Editing an antibody Fv against a YCII-related protein

How does an antibody hold a helical surface where acidic side chains sit among small nonpolar ones? Carboxylates are costly to bury without hydrogen-bond partners, while alanine and proline offer only shallow surfaces to pack against. This is the problem posed by a YCII-related domain-containing protein from Micrococcales, whose sequence here may be one domain of it. The structures and outcomes below are predictions from a structural model, plausible but unmeasured.

Target: MIVVECAFTDHPSRLELRPRHRELLAELKEEGVLVDAGPFPDGTGSICVFSADQERVDEALAADPYFSCEGVRVVAVRQVDALFGT

Starting Fv: VH: EVQLVESGGGLMRPGGSLKLSCAASGFNFNAFSLSWVRQTPEKRLEWVAYISHLTGSKYYADTEKGRFTISRDNAKNTLYLQLSSLKIEDTAMYYCVRLSRNEVTKIYWGQGTSVTVSS VL: DIKMTQSPSSMYASLGERVTFTCKASQDIRGYLSWFQQRPGKSPKTLIYRTSNLQDGVPSRFSGSGSGQDYSLTISSLEYEDMGVYFCLQNYRVKATFGGGTKLELK

Modelled complex:
């Protein structure tokens, strides 16, 4: 399991790309690559939780311009050994 | 506007080492993943290495068998490829490429730097 | 490993003719397909990215199409400057792979 954390800025690119980003996340969820994702309640960032290896995660992140825009910064990528079979 | 300028190529003997550089300008370097692609004397294009700007993960073509190292210096807007244990088969024009996978990011090639390995 | 097949290795065509290049992937690449042109002595130039998106500065006579394993590049009316070698690339996987190229020669 791989957990990706993002931090947000005020740059308008984030909100411009967010609708398409959410479509791409829904596709990843349907494929079984994404477990879940969501913004923090304080609006400062988000988490994406993947059930895939690092190569597939890197491909998913690269395919979505949201992760590369000025309004979003990937701040952590962590591997987690799931206890309950995700 | 987007520019990728490779340097550091040259003539080497088998077993030698070189460090290739790619100076980038005209875009936010930190926001893009970068690749090295080579073109053999037979004109075949071969992907060599990739570094993710998001995760820092590095990927290499199987043919180099751990002899090459890709790296980037975001403060200098520069991509590197360390070539070690060079073989005659590594003779090629080496290109720096902004090779994006997403639907909005355009793809740009550098001018190339020549590496010749001969005895 | 995803194999990219381009056939034929060379073509002959006349000025003003419609020319179509084909590229076949060994598996579904979900539209992660780009086209490049290389003139003699020059670096490759991107024509099309992500199946059908025209790169900046590329004339509108170039277009791309396809899905799944089968992709095409079309020049609607061939011009003298279009001579060169045309390559396709998949970057569906991190380990990107190129087609062998098709050389376009004028009659």
């Amino acid at each position: 399991m791989i957990v990706v954390e993002c931090a947000f800025t005020d740059h308008p690119s984030r909100l411009e790309l967010r609708p398409r980003h959410r479509e791409l996340l829904a596709e990843l969820k349907e494929e079984g690559v994404l477990v879940d994702a969501g913004p923090f309640p304080d609006g400062t960032g988000s988490i994406c939780v993947f059930s895939a290896d690092q190569e597939r995660v890197d491909e998913a992140l690269a395919a979505d311009p949201y992760f590369s825009c000025e309004g979003v910064r990937v701040v952590a990528v962590r591997q987690v050994d799931a206890l309950f079979g995700t | 506007e987007v520019q990728l300028v490779e340097s550091g190529g040259g003539l080497m003997r088998p077993g030698g080492s070189l460090k290739l550089s790619c100076a980038a300008s005209g875009f936010n370097f930190n926001a893009f993943s970068l690749s090295w692609v080579r073109q053999t004397p037979e004109k075949r294009l071969e992907w060599v290495a990739y570094i993710s700007h998001l995760t820092g993960s590095k990927y290499y073509a199987d043919t180099e068998k751990g002899r090459f190292t890709i790296s980037r210096d975001n403060a200098k807007n520069t991509l590197y490829l360390q070539l070690s244990s060079l073989k005659i088969e590594d003779t090629a024009m080496y290109y720096c490429v902004r090779l994006s996978r997403n639907e909005v990011t355009k793809i740009y090639w550098g001018q190339g730097t020549s590496v010749t390995v001969s005895s | 490993d995803i194999k990219m097949t381009q056939s034929p290795s060379s073509m002959y065509a006349s000025l003003g003719e419609r020319v179509t290049f084909t590229c076949k992937a060994s598996q579904d690449i979900r539209g992660y397909l780009s086209w490049f042109q290389q003139r003699p002595g020059k670096s490759p130039k991107t024509l099309i990215y992500r199946t059908s998106n025209l790169q900046d500065g590329v004339p509108s006579r170039f277009s791309g199409s396809g899905s799944g394993q089968d992709y095409s590049l079309t020049i609607s009316s061939l011009e003298y400057e279009d001579m060169g070698v045309y390559f396709c690339l998949q970057n569906y996987r991190v380990k990107a792979t190129f087609g062998g190229g098709t050389k376009l020669e004028l009659k």

Numbering is sequential along each chain. At the start, heavy-chain T55, S57 and Y59 in CDR-H2 hydrogen bond to target D58, while heavy-chain L54 lies against target L61, F67 and V74. CDR-H3 reaches target R20 and the stretch from E59 to P65, and CDR-L3 also meets target E59. Each step edits the current lead, the best design so far.

The first step pairs heavy-chain Y59T with light-chain Y92R, and the modelled interface deteriorates sharply. Heavy-chain Y59 lies against target E55 and D58 and hydrogen bonds to the latter, whereas light-chain Y92 only grazes target E59. The variant cannot be placed reliably. Threonine keeps a hydroxyl but probably lacks the reach, though either edit could be responsible.

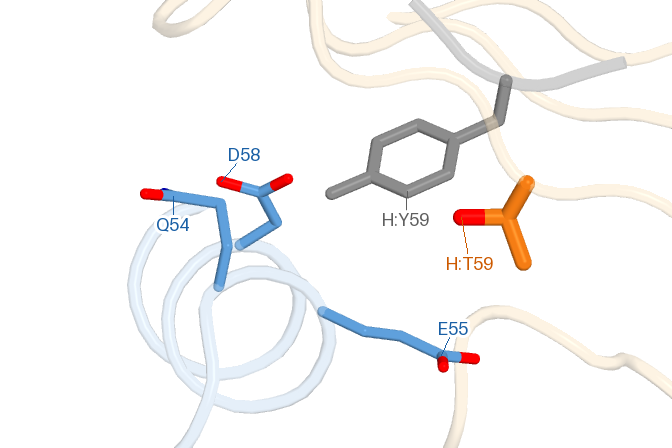
Heavy-chain Y59T near target Q54, E55 and D58, with the old side chain gray, the new one orange and target residues blue. Here and below, any dashes link polar atoms that lie close in one sampled model; only those that persist from model to model count as bonds in the text.

Heavy-chain A31G and S57A together score below the current lead. Position 31 skims target S68 before and after. At position 57, alanine lacks the hydroxyl that bonds to target D58 and only brushes Q54 and D58, so that lost bond is the likelier cause.

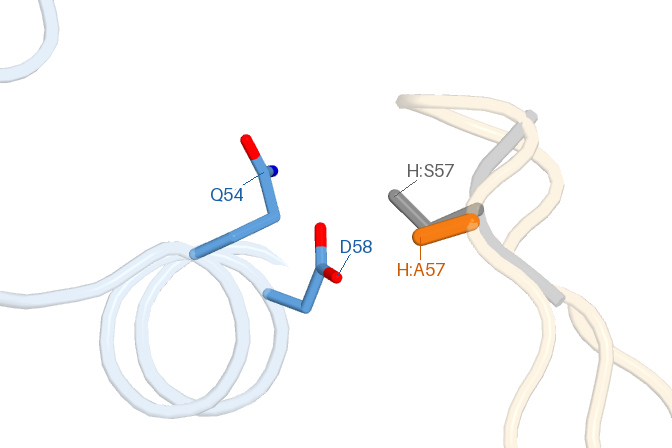
Heavy-chain S57A beside target Q54 and D58.

Next come heavy-chain N102L and E103D with light-chain Y32W, a combination computed to be unfavorable. The leucine keeps target P65 and makes a backbone hydrogen bond with A62, but gives up A63. The shorter aspartate loses the salt bridge to target R20, the tryptophan leaves target A63, and heavy-chain V104 slips off target P65. The losses are too widespread to blame on one edit.

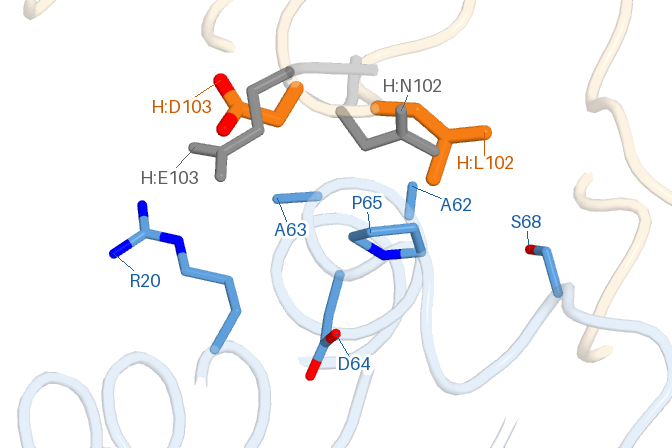
Heavy-chain N102L and E103D with target R20, A62, A63, P65 and S68.

With heavy-chain Y59H and R101N, the design comes out behind in the prediction. Histidine still bonds to target D58 but no longer packs against it. Asparagine likewise keeps the bond to the target E59 backbone, while its packing shifts from E59 and A62 to A62 and A63. Light-chain Y32 and V94 also lose packing. Preserving hydrogen bonds is apparently not enough.

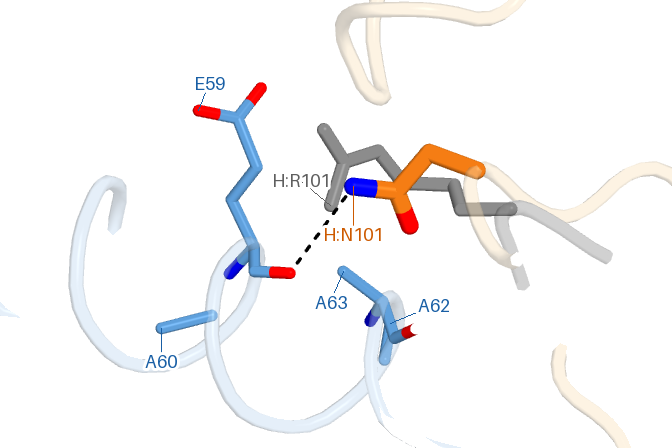
Heavy-chain R101N near target E59, A62 and A63.

Heavy-chain V104I and light-chain R30K follow, and the modelled interface improves. Isoleucine rests on target P65 as valine does, and its extra carbon may cover the ring better. The lysine drops the arginine's salt bridge to target E31, which suggests that bridge is dispensable. Neither edit is tested alone, and both pass into the current lead.

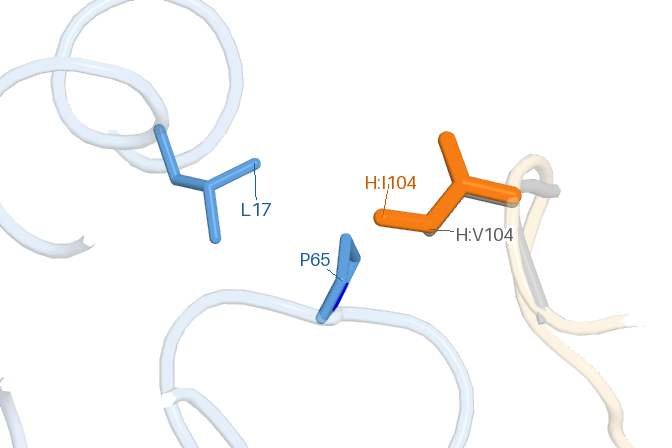
Heavy-chain V104I with target L17 and P65.

Combining heavy-chain Y59G with light-chain R93Y ranks far worse. Glycine removes the ring and hydroxyl that meet target E55 and D58, and tyrosine removes the charge that pairs with target E59. No dependable binding arrangement emerges, plausibly because neighboring acids lose partners together.

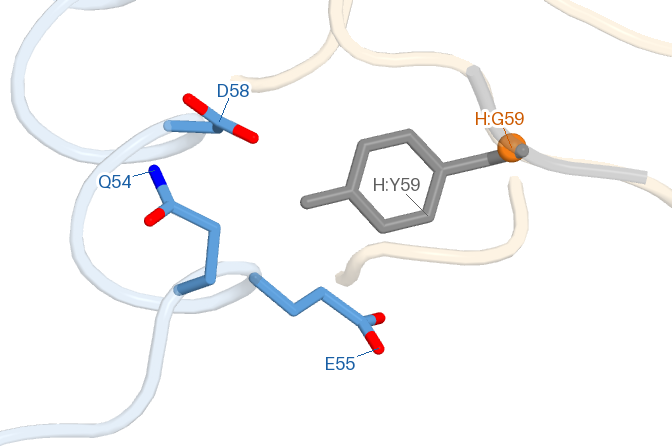
Heavy-chain Y59G, laid onto the earlier design's pose, with target Q54, E55 and D58.

Heavy-chain H53L and L54V, together with light-chain V94S, score far below the current lead. The model cannot settle on a complex, so only chemistry guides the explanation. Leucine cannot replace the histidine's hydrogen bond to target S68, valine has less reach toward target L61, F67 and V74, and serine offers less surface to target E55 and E59.

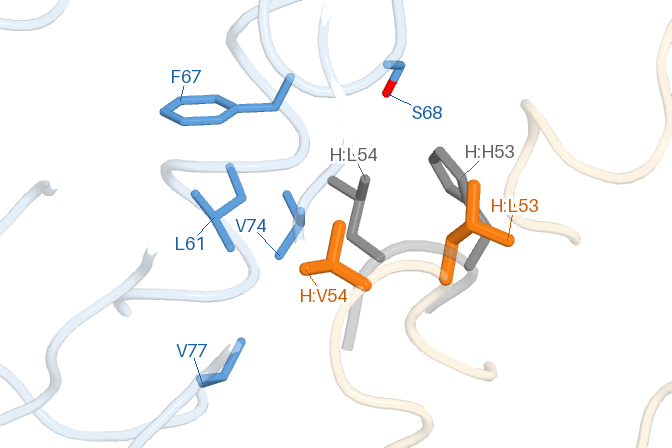
Heavy-chain H53L and L54V, laid onto the earlier design's pose, near target L61, F67, S68 and V74.

The next step makes heavy-chain S33Y and S52F, and comes out ahead in the prediction. Serine 52 only grazes target D58, but phenylalanine lies across D58, L61 and A62, taking over the L61 contact from heavy-chain L54. Position 33 goes from no steady contact to a light touch on target A62. The phenylalanine seems to fill unused space against the helix, and both edits are carried forward.

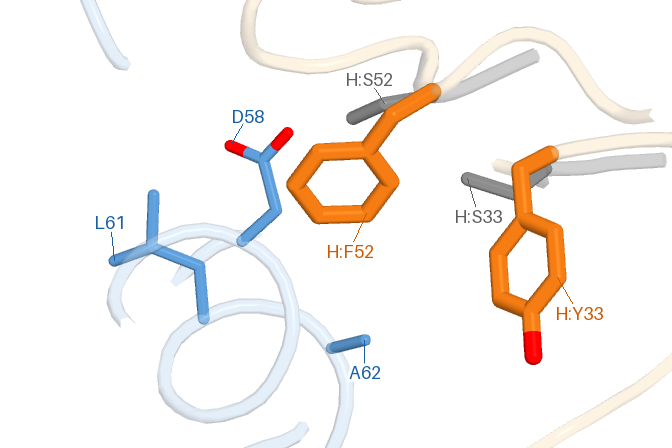
Heavy-chain S52F and S33Y beside target D58, L61 and A62.

Heavy-chain L54P with light-chain V94A is computed to be strongly unfavorable. Alanine preserves the packing on target E55 and E59 and the backbone bond to E59. Proline keeps target V74 but loses F67, and neighboring heavy-chain H53 lets go of target S68. The damage appears centered on CDR-H2, where proline may distort the loop.

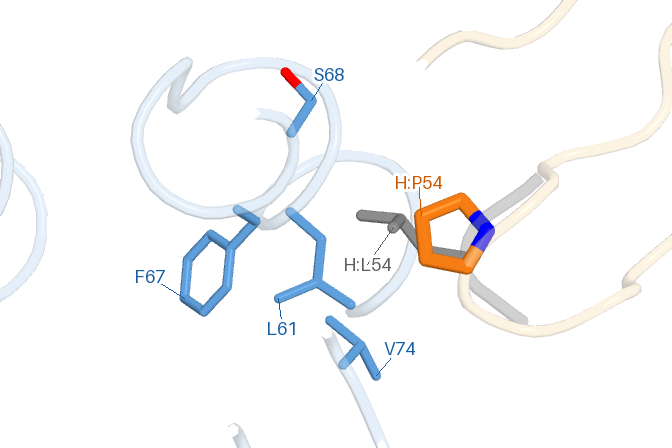
Heavy-chain L54P with target L61, F67, S68 and V74.

After heavy-chain T55L and N102M, the modelled interface deteriorates greatly. Methionine keeps the asparagine's contacts with target A63 and P65. Leucine stays on target V77 but loses both the packing and the hydrogen bond that threonine gives D58. Heavy-chain L54, R101 and I104 each lose packing too, so the larger side chains may unsettle the whole fit.

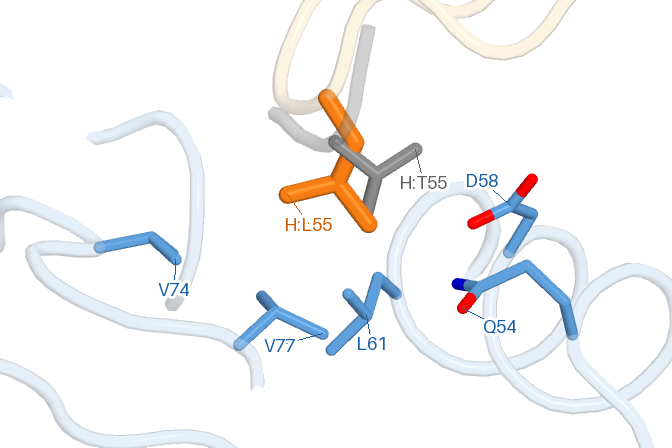
Heavy-chain T55L among target D58, L61, V74 and V77.

Heavy-chain Y33G and E103D leave the prediction about level, and neither is kept. The light touch on target A62 and the salt bridge to R20 both disappear, while heavy-chain N102 gains a bond to the target A62 backbone. Unless the effects cancel, neither lost contact matters much, which points to F52 as the more useful of the added heavy-chain rings.

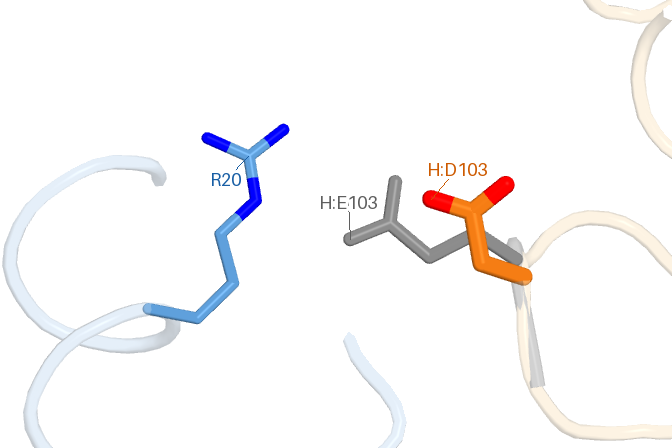
Heavy-chain E103D and target R20.

The pair heavy-chain T55R and R101I ranks much worse. No trustworthy pose is found. Arginine is probably too bulky for the threonine's place between target D58 and V77, despite its complementary charge. At position 101, isoleucine has no side-chain donor for the target E59 backbone.

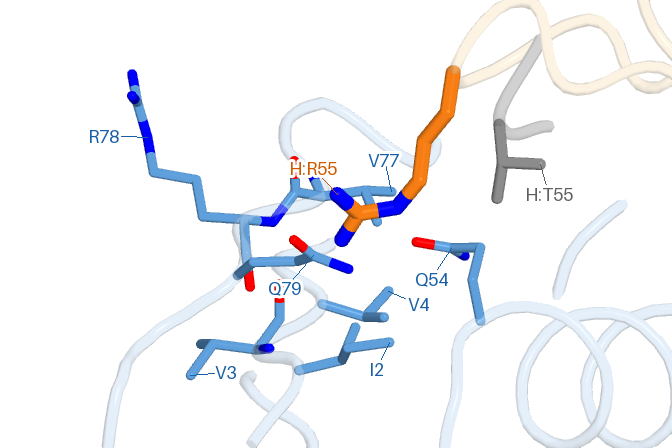
Heavy-chain T55R, laid onto the earlier design's pose, near target Q54, V77, R78 and Q79.

Heavy-chain K106G and light-chain L33V score about the same as the current lead, which stays as it is. Neither position, in CDR-H3 and CDR-L1 respectively, holds a steady contact with the target before or after, consistent with the flat result.

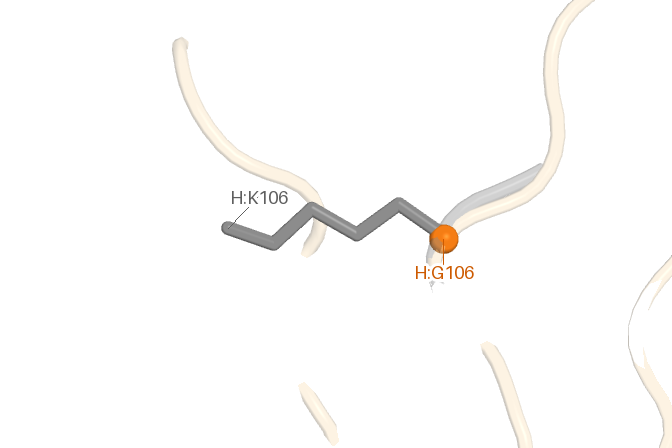
Heavy-chain K106G, with no target residue close enough to draw.

With heavy-chain H53K and light-chain Y32F, the design falls behind in the prediction. Phenylalanine rests on target A63 as tyrosine does, but lysine loses the bond to target S68. Heavy-chain L54 also leaves target F67, and heavy-chain Y59 stops packing on target D58. New contacts with target F67 and A62 do not compensate, suggesting that the histidine helps seat CDR-H2.

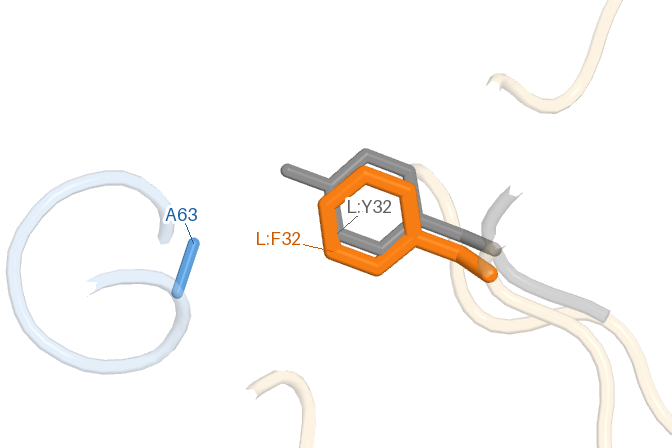
Light-chain Y32F beside target A63.

Heavy-chain F52Y and Y59M plus light-chain R93K are computed to be highly unfavorable. The new tyrosine keeps the ring's packing and adds a bond to the target A62 backbone. However, methionine retains only target E55, abandoning D58, and lysine loses the salt bridge to target E59. Heavy-chain H53 also releases target S68. These losses probably outweigh the added bond, leaving the merit of F52Y alone unknown.

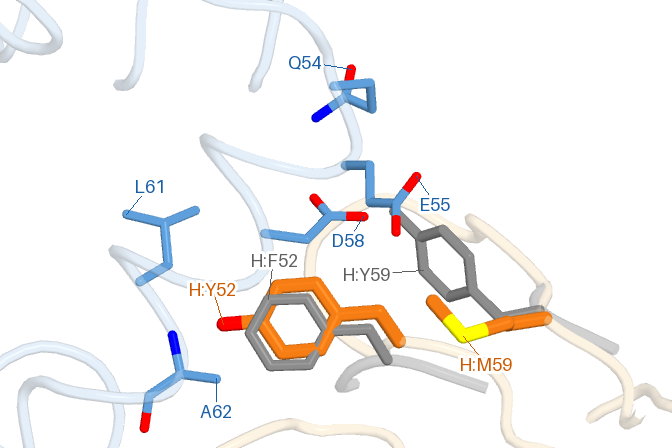
Heavy-chain F52Y and Y59M with target E55, D58, L61 and A62.

Heavy-chain K58I and K106G with light-chain A96V score above the current lead, and all are carried forward. None of these positions steadily touches the target before or after. The only new feature is heavy-chain R101 nearing the like-charged target R56, so contacts do not explain the gain. Since K106G appears earlier in a neutral pair, the other edits may matter more, perhaps by supporting the loops.

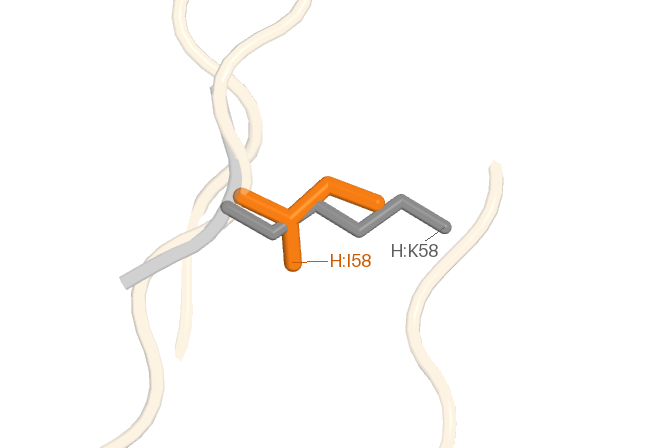
Heavy-chain K58I, with no target residue near enough to show.

Under heavy-chain L54V and R101L, the modelled interface deteriorates severely. Valine reaches target V74 but not F67, and heavy-chain H53 again loses target S68, as with proline. Leucine at 101 keeps target A62 but forfeits the packing and backbone bond at E59. Removing the like charge near target R56 evidently does not make up for this.

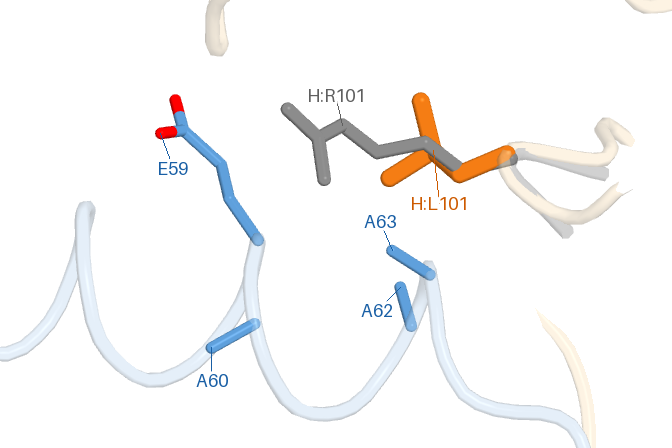
Heavy-chain R101L near target E59, A62 and A63.

Heavy-chain Y59N and N102W with light-chain Y92E rank far worse. Tryptophan bonds to the target A62 backbone and packs on P65 and S68, but asparagine at 59 loses hold of target E55 and D58. The glutamate places a negative charge by target E59, still scarcely touching it. Heavy-chain R101 loses its packing on target E59, and heavy-chain E103 its bridge to target R20. Weakened contact with the acidic helix is a likely cause.

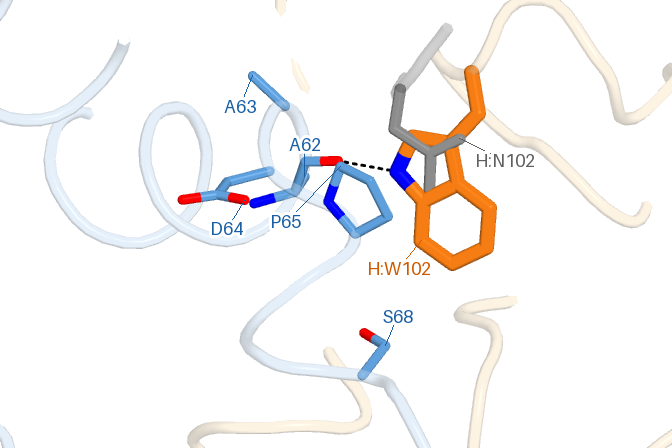
Heavy-chain N102W with target A62, A63, P65 and S68.

The best design overall is the lead from step 16, which ranks far better than the start and has a confidently predicted interface. It carries heavy-chain S33Y, S52F, K58I, V104I and K106G, and light-chain R30K and A96V.

Final Fv: VH: EVQLVESGGGLMRPGGSLKLSCAASGFNFNAFYLSWVRQTPEKRLEWVAYIFHLTGSIYYADTEKGRFTISRDNAKNTLYLQLSSLKIEDTAMYYCVRLSRNEITGIYWGQGTSVTVSS VL: DIKMTQSPSSMYASLGERVTFTCKASQDIKGYLSWFQQRPGKSPKTLIYRTSNLQDGVPSRFSGSGSGQDYSLTISSLEYEDMGVYFCLQNYRVKVTFGGGTKLELK

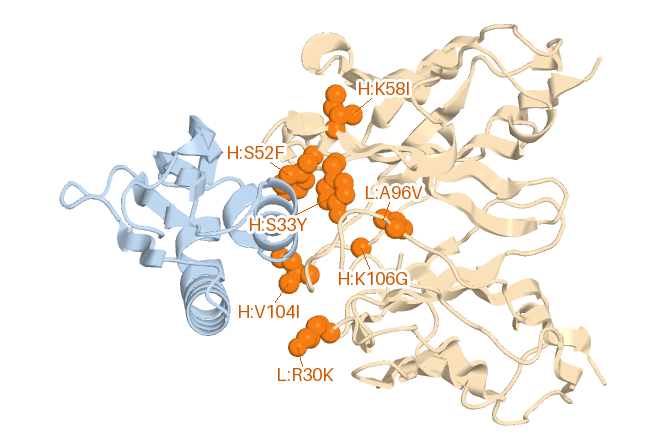
The final complex, with the target pale blue, the binder pale orange and side chains that differ from the start as orange spheres.

Against this target, the predictions favor surrounding D58 with neutral hydrogen-bond donors: small hydroxyl side chains at heavy-chain 55 and 57, and tyrosine at heavy-chain 59. Target E59 appears best served by arginines at heavy-chain 101 and light-chain 93, with a backbone bond from light-chain 94. Nonpolar packing completes the fit, with phenylalanine at heavy-chain 52 over target L61 and A62, leucine at heavy-chain 54 on target F67 and V74, and isoleucine at heavy-chain 104 on target P65. Heavy-chain H53 and N102 are best left facing target S68 and A63, respectively.

The predictions disfavor designs that replace heavy-chain Y59 or R101, shorten heavy-chain L54, enlarge heavy-chain T55 or strip partners from the central acids, while the outlying salt bridges to target R20 and E31 look expendable. Because every edit is tested alongside others, these preferences remain inferences.